Biochemist: The target is chorismate mutase from Paracholeplasma: MNKLEQARIIIDDVDQQIAELFKKRMHAVMDVLSHKIENHLPVLDSIREAQMIEKNLSRFNDDSLKAYYESFLKSILDISKAYQEDHYE

The starting antibody Fv, numbered sequentially along each chain, is: VH: QVQLQESGPGLVKPSETLSVTCTVSGGSISDGHRHLGWIRQPPGKGLEWIGSIYLGRIIVYNPSLKSRVTISVDTSKNQFSLKLSSVTAADTAVYYCARKGHRRKYEGGGLRSTKTYHWGQGTLVTVSS VL: DIQMTQSPSTLSASVGDSVTITCRASQSIEDYLAWYQQKPGKAPKLLIYKASTLYSGVPSRFSGSGSGTEFTLTISSLQPDDFATYYCQQGERGRKTFGQGTKLEIK

The two are predicted to dock like this:
């Protein structure tokens, strides 16, 4: 098995794990949205989002990937916002 | 295609309970990706939101009507209903049901949004002796 | 809770004119604002949602702007079909409030 095939096996395995974690994260996001609707709270919380990014970046111990990871986190937050807004508005 | 139809009593006596039912066809009311609502409009006047069902289960009411209003769901009939107690002439209105949602699709290098939006035709309910 | 005030209540204009309708919220609603058009005897039709996003099939002469507490609906180059009543509606915090409406009449 060549290096390309070995790398693809790892990527495919990781992609499956990401898919399961993504589902878990989105279920938790919907639980948060449910609480906000029931308690008449604002849905979007830019302070919380900034805190989430800061916390994750501070513990990410890989300077060469850090900027890429920040972009990934912002994309996840954008996706989470869209998902909440679809059920809210 | 999704369609909504209100059915109501036409005439209700003062102090009684007004009841209107919305029947949904072409889509499920149990779909948590959609939300449902009741809106009314007295003749010649503006729109008033009565209440909504979010995530297929969370009911939120207009605070000014909350003491008199109940919204309920009958999933077996694909219907949701409005009951308004202790009615007066001020409750004479056209009653509308509505169903809203979004469809998201990844295409063209981005996440696209299409809003879906359906209202019933409305049903007039008159409160009179 | 959140009050929505539309102005003007009645607006007279001619075909070909451009008009602006304003909606003000009593507290910030970010961009969770929709605009509806209604003709007599008919259910309202959605024109704009999320303050500025045009609903499918709505002519591009309709546009919306604003965020926070001040919002506008602009109709450029009025057509005969545009003479109707217009409502703004907010949906922040799971509760909805309509403005009182603006009747757009032919001059």
């Amino acid at each position: 098995m060549n290096k390309l095939e070995q790398a693809r096996i790892i990527i495919d395995d990781v992609d499956q794990q990401i898919a399961e974690l993504f589902k878990k994260r989105m279920h938790a996001v919907m639980d948060v949205l449910s609480h906000k609707i029931e308690n008449h709270l604002p849905v979007l919380d830019s302070i919380r989002e900034a805190q989430m990014i800061e916390k994750n970046l501070s513990r990410f111990n890989d300077d060469s990937l850090k900027a890429y990871y920040e972009s990934f986190l912002k994309s996840i937050l954008d996706i989470s916002k869209a998902y909440q807004e679809d059920h809210y508005e | 295609q999704v369609q909504l139809q209100e059915s109501g009593p036409g005439l209700v006596k003062p102090s009684e309970t007004l009841s209107v039912t919305c029947t949904v066809s072409g889509g499920s009311i149990s779909d948590g990706h959609r939300h449902l609502g009741w809106i009314r409009q007295p003749p010649g006047k503006g729109l008033e939101w009565i209440g909504s069902i979010y995530l297929g289960r969370i009911i939120v009411y207009n605070p000014s009507l909350k003491s008199r209003v109940t919204i309920s769901v009958d999933t077996s009939k694909n219907q949701f209903s409005l009951k308004l107690s202790s009615v007066t002439a001020a409750d004479t209105a056209v009653y509308y049901c509505a169903r809203k949602g979004h469809r998201r699709k990844y295409e063209g290098g981005g996440l696209r949004s299409t809003k879906t939006y359906h209202w019933g035709q409305g049903t007039l309910v008159t409160v009179s002796s | 809770d959140i009050q929505m005030t539309q102005s003007p209540s009645t607006l007279s204009a001619s075909v070909g004119d451009s008009v602006t309708i304003t909606c003000r919220a009593s507290q910030s609603i970010e961009d969770y604002l929709a605009w509806y058009q209604q003709k007599p005897g008919k259910a309202p039709k959605l024109l704009i949602y999320k303050a500025s996003t045009l609903y499918s099939g709505v002519p591009s002469r309709f546009s919306g702007s604003g965020s926070g507490t001040e919002f506008t609906l602009t109709i450029s180059s009025l057509q005969p079909d545009d003479f109707a009543t217009y409502y703004c509606q907010q949906g922040e915090r799971g509760r909805k409030t309509f403005g009182q409406g603006t009747k757009l009449e032919i001059k």

Structural biologist: All structures and binding effects here are computed estimates that only experiments could confirm.

Biochemist: Would heavy-chain Y54S with light-chain R93T hurt the binder's grip?

Structural biologist: Yes, predicted binding weakens sharply. Y54, in CDR-H2, rests against the target's I37 and Y88. R93, in CDR-L3, lies along the target's H40, L41 and P42, and its backbone hydrogen-bonds to Y88. The candidate has no reliable placement, but both shorter side chains probably give up buried surface.

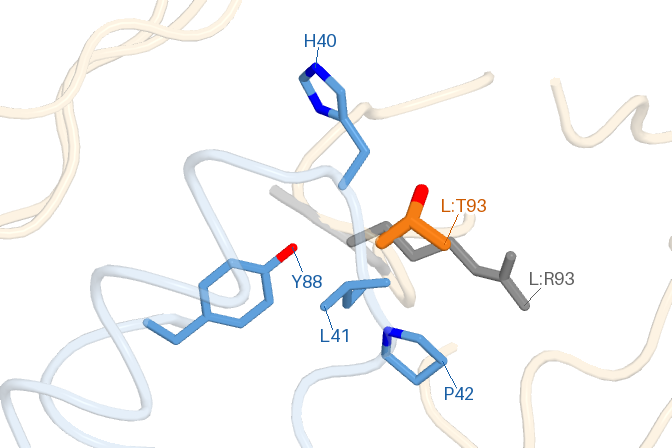
Light-chain R93T near target H40, L41, P42 and Y88, with the old side chain gray, the new orange and target residues blue. Here and below, any dashes link polar atoms that lie close in one sampled model; only those that persist from model to model count as bonds in the text.

Biochemist: Suppose heavy-chain Y54F and I58L and light-chain K96I were present. Would this be a poorer binder?

Structural biologist: Yes, a poorer one in the prediction. F54 keeps the target's I37 but loses Y88. L58, in CDR-H2, adds I37 to the existing S34 and E38 contacts, while CDR-L3 position 96 loses a faint contact with E89. The tyrosine hydroxyl may help seat the ring, though no swap is isolated.

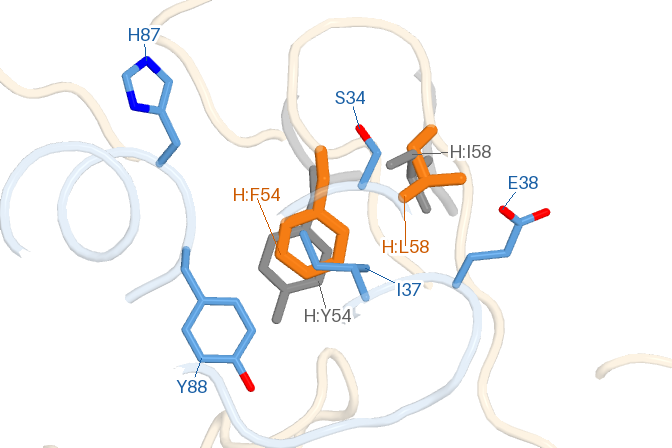
Heavy-chain I58L and Y54F near target S34, I37, E38, H87 and Y88.

Biochemist: Is my colleague right that heavy-chain Y54T with R57S binds more poorly than the running best?

Structural biologist: Yes, according to the prediction. The swaps remove the ring beside the target's I37 and Y88 and the CDR-H2 arginine that hydrogen-bonds to S34. The new arrangement is uncertain, but threonine and serine may be too short to reach.

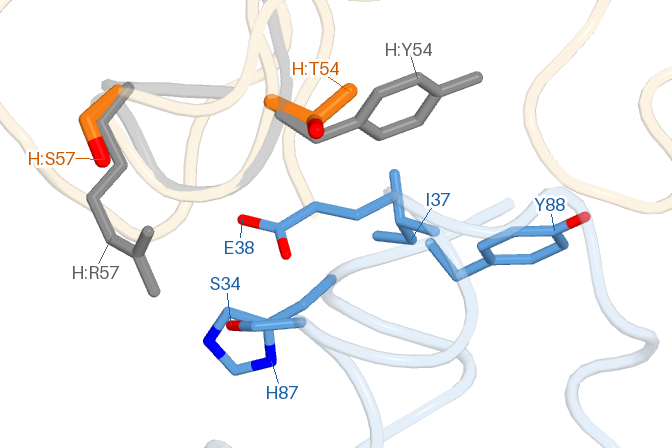
Heavy-chain Y54T and R57S near target S34, I37, E38, H87 and Y88.

Biochemist: Is heavy-chain L55F with light-chain R95P worth synthesizing for tighter binding?

Structural biologist: No, it is predicted to bind far worse. L55, in CDR-H2, nestles against the target's M30, S34 and H87, while R95, in CDR-L3, touches and hydrogen-bonds to H40. No dependable complex emerges. Phenylalanine may crowd its site, and proline cannot donate that bond and could distort the loop.

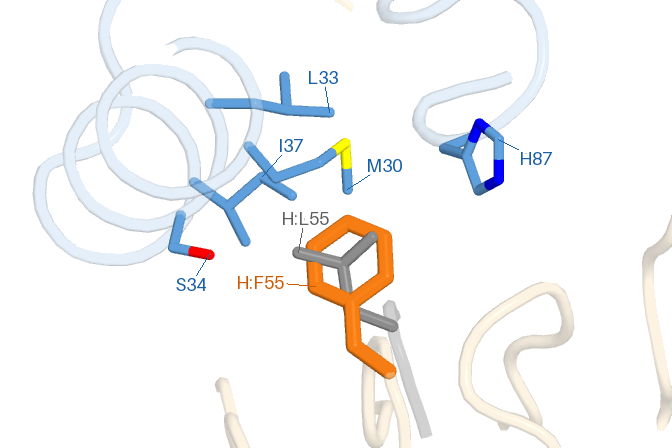
Heavy-chain L55F near target M30, L33, S34, I37 and H87.

Biochemist: Do heavy-chain L55F and R104T with light-chain R93I sacrifice binding strength?

Structural biologist: Yes, a great deal of predicted strength. Besides altering the leucine's fit and the arginine along the target's H40 to P42, they remove the salt bridge from R104, in CDR-H3, to the target's D86. With the placement unresolved, blame cannot be divided.

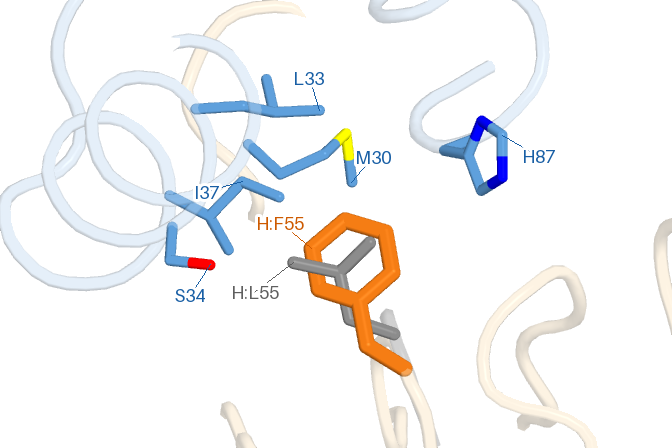
Heavy-chain L55F near target M30, L33, S34, I37 and H87.

Biochemist: How do heavy-chain I58F and light-chain E92M affect recognition of the target?

Structural biologist: Predicted recognition suffers badly. I58 sits against the target's S34 and E38, and E92, in CDR-L3, hydrogen-bonds to Y88. The new contacts are unclear, but a rigid ring might fit that helix surface poorly, and methionine is a weak hydrogen-bond partner.

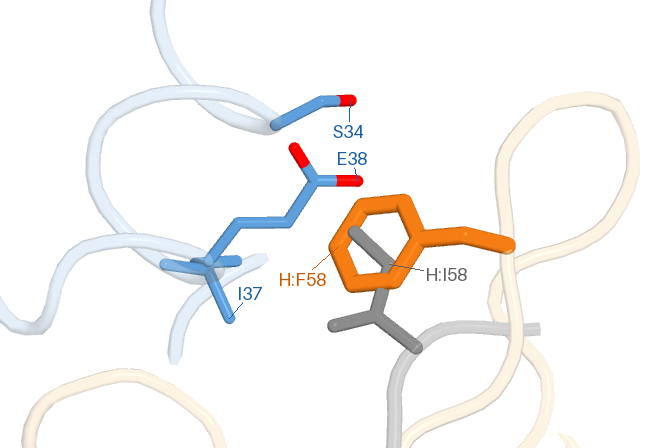
Heavy-chain I58F near target S34, I37 and E38.

Biochemist: Would heavy-chain I58L with light-chain G94R hurt the grip?

Structural biologist: Yes, modelled binding weakens. G94, in CDR-L3, hydrogen-bonds through its backbone to the target's Y88, and arginine adds bulk there. Leucine changes the branching beside the target's S34 and E38. Either could disturb the fit, but the model settles on no trustworthy arrangement.

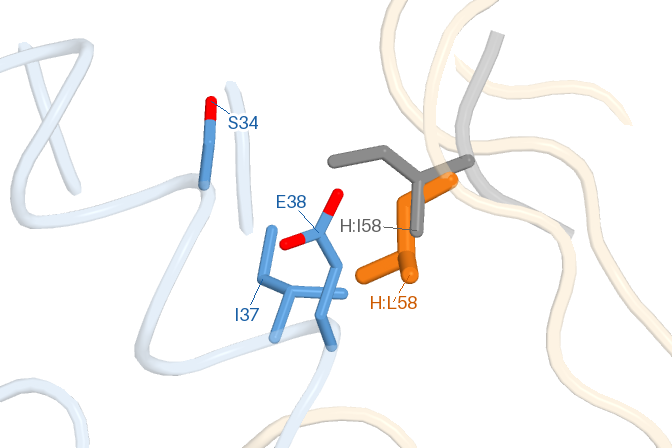
Heavy-chain I58L, laid onto the earlier design's pose, near target S34, I37 and E38.

Biochemist: Suppose we had heavy-chain T114K and light-chain R93I and R95I. A poorer binder?

Structural biologist: Yes, it is expected to be poorer. T114, in CDR-H3, has no lasting target contact, whereas both arginines engage the target's loop around H40. The docking is uncertain, but isoleucine lacks their reach and side-chain hydrogen bonding, which plausibly matters.

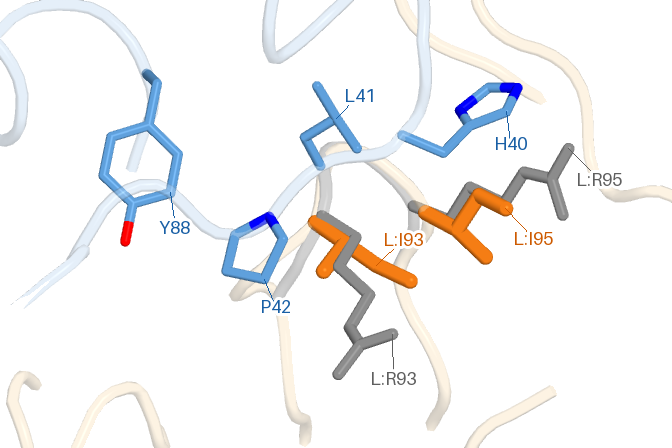
Light-chain R93I and R95I near target H40, L41, P42 and Y88.

Biochemist: My colleague thinks heavy-chain I58V and V60A with light-chain K96L bind more poorly. Is that true?

Structural biologist: Yes, far more poorly in the prediction. The CDR-H2 swaps trim I58, beside the target's S34 and E38, and V60, which grazes I37 and H40. Leucine removes a positive charge near the target's E89. Looser packing is possible, but there is no credible placement to confirm it.

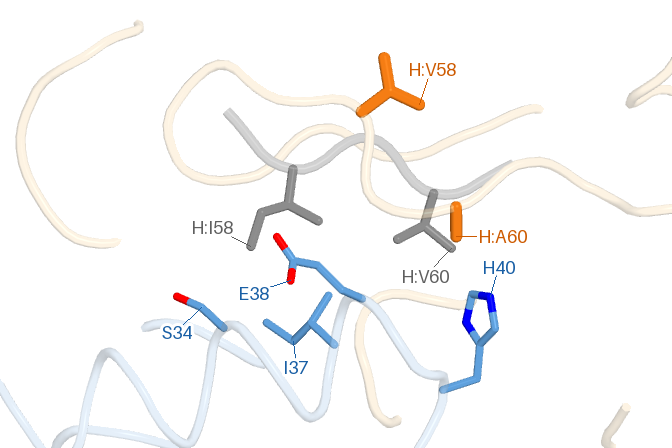
Heavy-chain I58V and V60A, laid onto the earlier design's pose, near target S34, I37, E38 and H40.

Biochemist: Is heavy-chain H35I with light-chain E92Q worth synthesizing?

Structural biologist: Likely yes: predicted binding improves greatly, and this becomes the running best. In CDR-H1, H35 only brushes the target's H87, Y88 and E89, whereas I35 presses against the H87 and Y88 rings. Q92 gives up the hydrogen bond to Y88 and lightly touches P42 and E89. Better nonpolar packing and less negative charge near the target's E89 could both contribute.

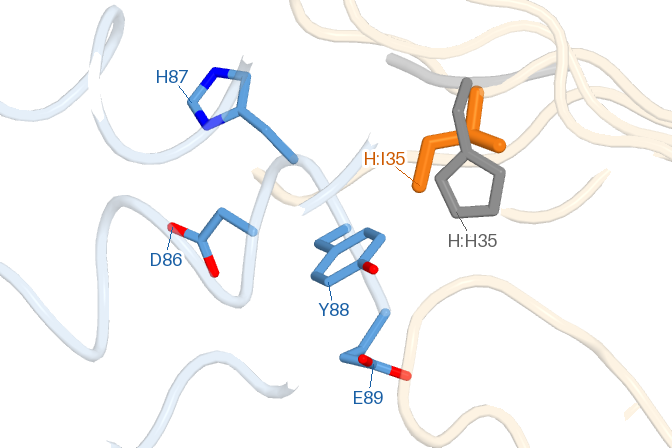
Heavy-chain H35I near target D86, H87, Y88 and E89.

Biochemist: Do light-chain E30W and Q92V sacrifice strength?

Structural biologist: No, predicted strength is about preserved, and the running best stays. In CDR-L1, W30 adds the target's P42 to the L44 contact that glutamate makes. V92, like glutamine, just skims P42 and E89. Light-chain Y32 also gains the target's L44, and heavy-chain H102 gains H87, yet these additions bring no evident benefit.

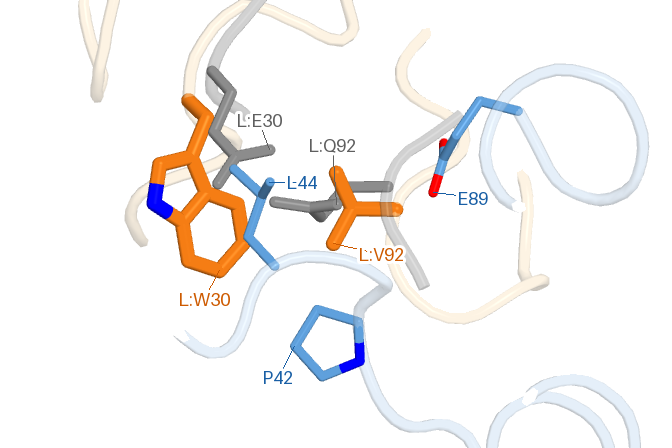
Light-chain E30W and Q92V near target P42, L44 and E89.

Biochemist: What do heavy-chain G32K and light-chain G94R do to recognition?

Structural biologist: It suffers in the prediction. K32, in CDR-H1, grazes the target's H87 as glycine does. R94 trades the backbone bond to Y88 for hydrogen bonds to H40 and the I37 backbone, and leans on all three. These richer contacts don't explain the decline, though the lost bond or added positive charge might.

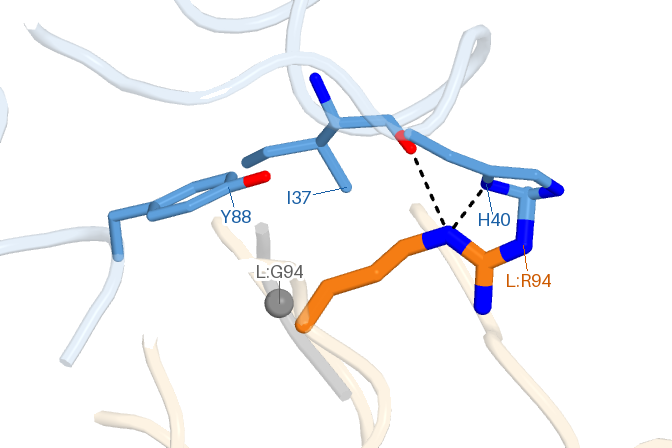
Light-chain G94R near target I37, H40 and Y88.

Biochemist: Would heavy-chain R57G with light-chain Y32F and K96R hurt the grip?

Structural biologist: Yes, predicted binding weakens. Glycine loses the hydrogen bond to the target's S34, and heavy-chain L55 slips off S34, I37 and H87. F32, in CDR-L1, lacks the hydroxyl that bonds to the target's E85 and shifts toward V43, L44 and Y88. R96 gains a bond to the target's Y88 backbone, but the gains apparently fail to cover the losses.

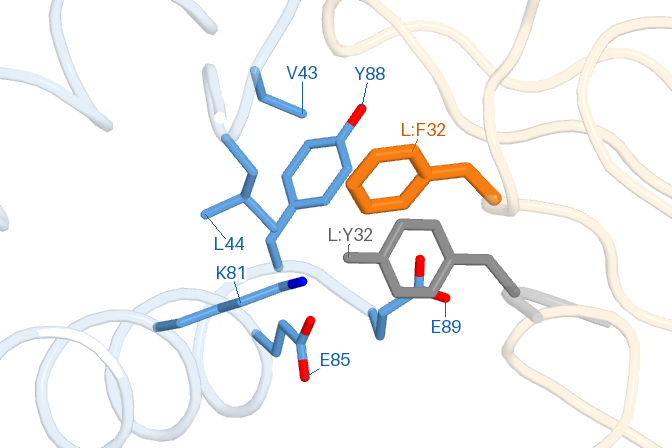
Light-chain Y32F near target V43, L44, K81, E85, Y88 and E89.

Biochemist: Suppose heavy-chain R104K and light-chain G91I were present. Would binding be poorer?

Structural biologist: No, it is modelled as about equal, so neither is carried forward. Lysine keeps the salt bridge to the target's D86, and heavy-chain K115 forms another. In CDR-L3, I91 turns a faint contact with the target's E89 into a firmer one. Either positive residue seems to serve at heavy-chain 104.

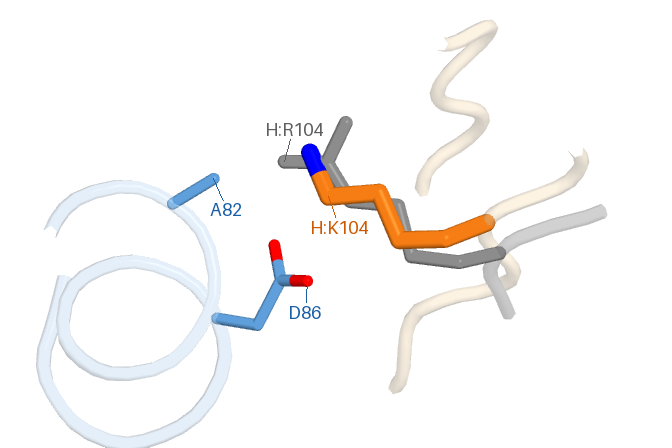
Heavy-chain R104K near target A82 and D86.

Biochemist: Is my colleague right that heavy-chain R104D with light-chain Y32N and G91E binds more poorly?

Structural biologist: Yes, the prediction agrees. D104 replaces the salt bridge with a like charge beside the target's D86. N32 loses the target's E85 and, like E91, only grazes E89. The light-chain K50 salt bridge to E85 and G94 bond to Y88 also disappear. Adding acids against an acidic patch probably contributes.

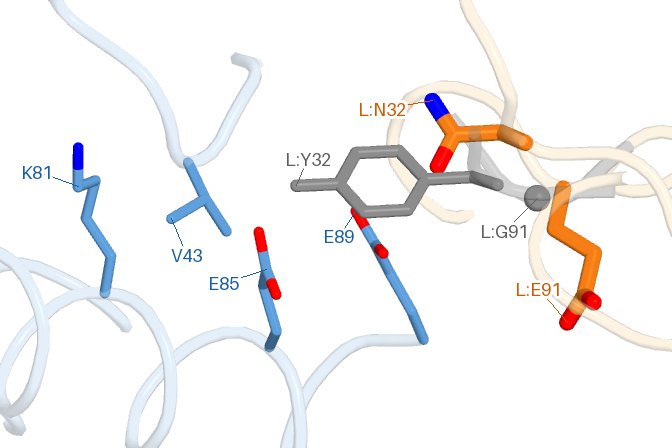
Light-chain Y32N and G91E near target V43, K81, E85 and E89.

Biochemist: Is heavy-chain G32L with light-chain E30L and G94S worth synthesizing?

Structural biologist: Likely yes: predicted binding improves, making this the running best. S94 keeps glycine's backbone bond to the target's Y88, adds bonds to H40 and the I37 backbone, and fits against I37 and Y88. Unlike arginine, it gains partners without losing the original bond, although neighbouring R93 loses its own to Y88. Heavy-chain L32 brushes the target's M30 and Y83 as well as H87, while light-chain L30 lets go of L44. Serine looks the likeliest contributor, but it is not isolated.

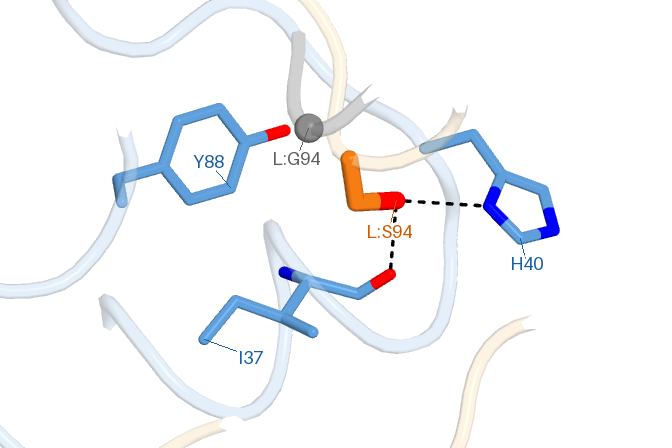
Light-chain G94S near target I37, H40 and Y88.

Biochemist: Do heavy-chain G56R and light-chain K96R sacrifice strength?

Structural biologist: Yes, predicted strength falls. Position 56, in CDR-H2, makes no stable target contact either way. R96 keeps the bond that lysine now makes to the target's Y88 backbone and adds packing there. However, heavy-chain L55 loses the target's L33, and light-chain Y32 and Q92 lose V43, though Q92 gains a bond to Y88. The swaps may be shifting neighbouring loops.

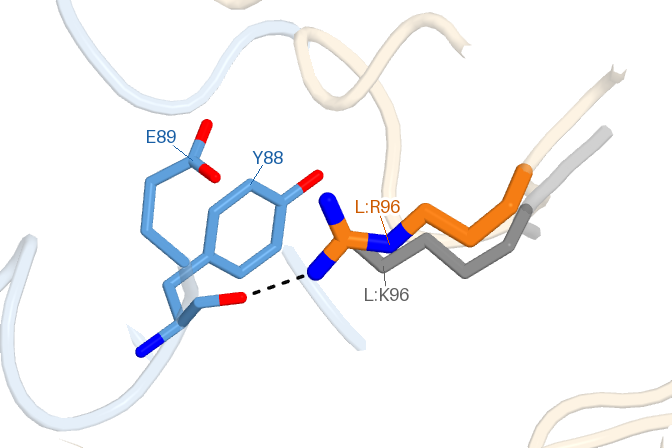
Light-chain K96R near target Y88 and E89.

Biochemist: Which design is best overall?

Structural biologist: The one carrying heavy-chain G32L and H35I and light-chain E30L, E92Q and G94S. It is predicted to bind far better than the start, with moderate confidence in its interface: VH: QVQLQESGPGLVKPSETLSVTCTVSGGSISDLHRILGWIRQPPGKGLEWIGSIYLGRIIVYNPSLKSRVTISVDTSKNQFSLKLSSVTAADTAVYYCARKGHRRKYEGGGLRSTKTYHWGQGTLVTVSS VL: DIQMTQSPSTLSASVGDSVTITCRASQSILDYLAWYQQKPGKAPKLLIYKASTLYSGVPSRFSGSGSGTEFTLTISSLQPDDFATYYCQQGQRSRKTFGQGTKLEIK

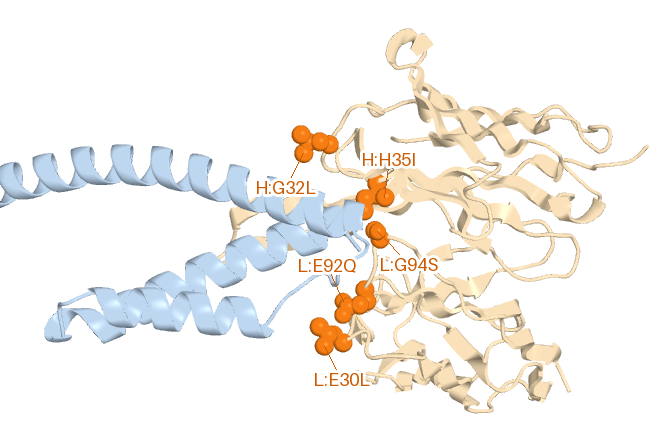
The whole final complex, with the target pale blue, the binder pale orange and side chains that differ from the start as orange spheres.

Biochemist: What does this target want from a binder?

Structural biologist: The predictions favor snug packing on the target's L33 to E38 stretch and its H87 and Y88 rings. Heavy-chain Y54 supplies an aromatic ring and I35, L55 and I58 aliphatic side chains, while H33 and R57 hydrogen-bond to the target's H87 and S34.

At the target's acidic end, they favor a positive charge at heavy-chain 104 for D86, and light-chain K50 and Y32 for E85. Around the target's H40 loop and Y88, they favor light-chain R93, R95 and K96, a neutral residue at 92 and a small polar serine at 94.

They disfavor acids facing the target's E85, D86 and E89, shortened heavy-chain 54 or 57, phenylalanine at heavy-chain 55 or 58, and arginine at light-chain 94 or 96. Since every candidate combines swaps, these preferences remain inferences, and extra contacts alone do not ensure better predicted binding.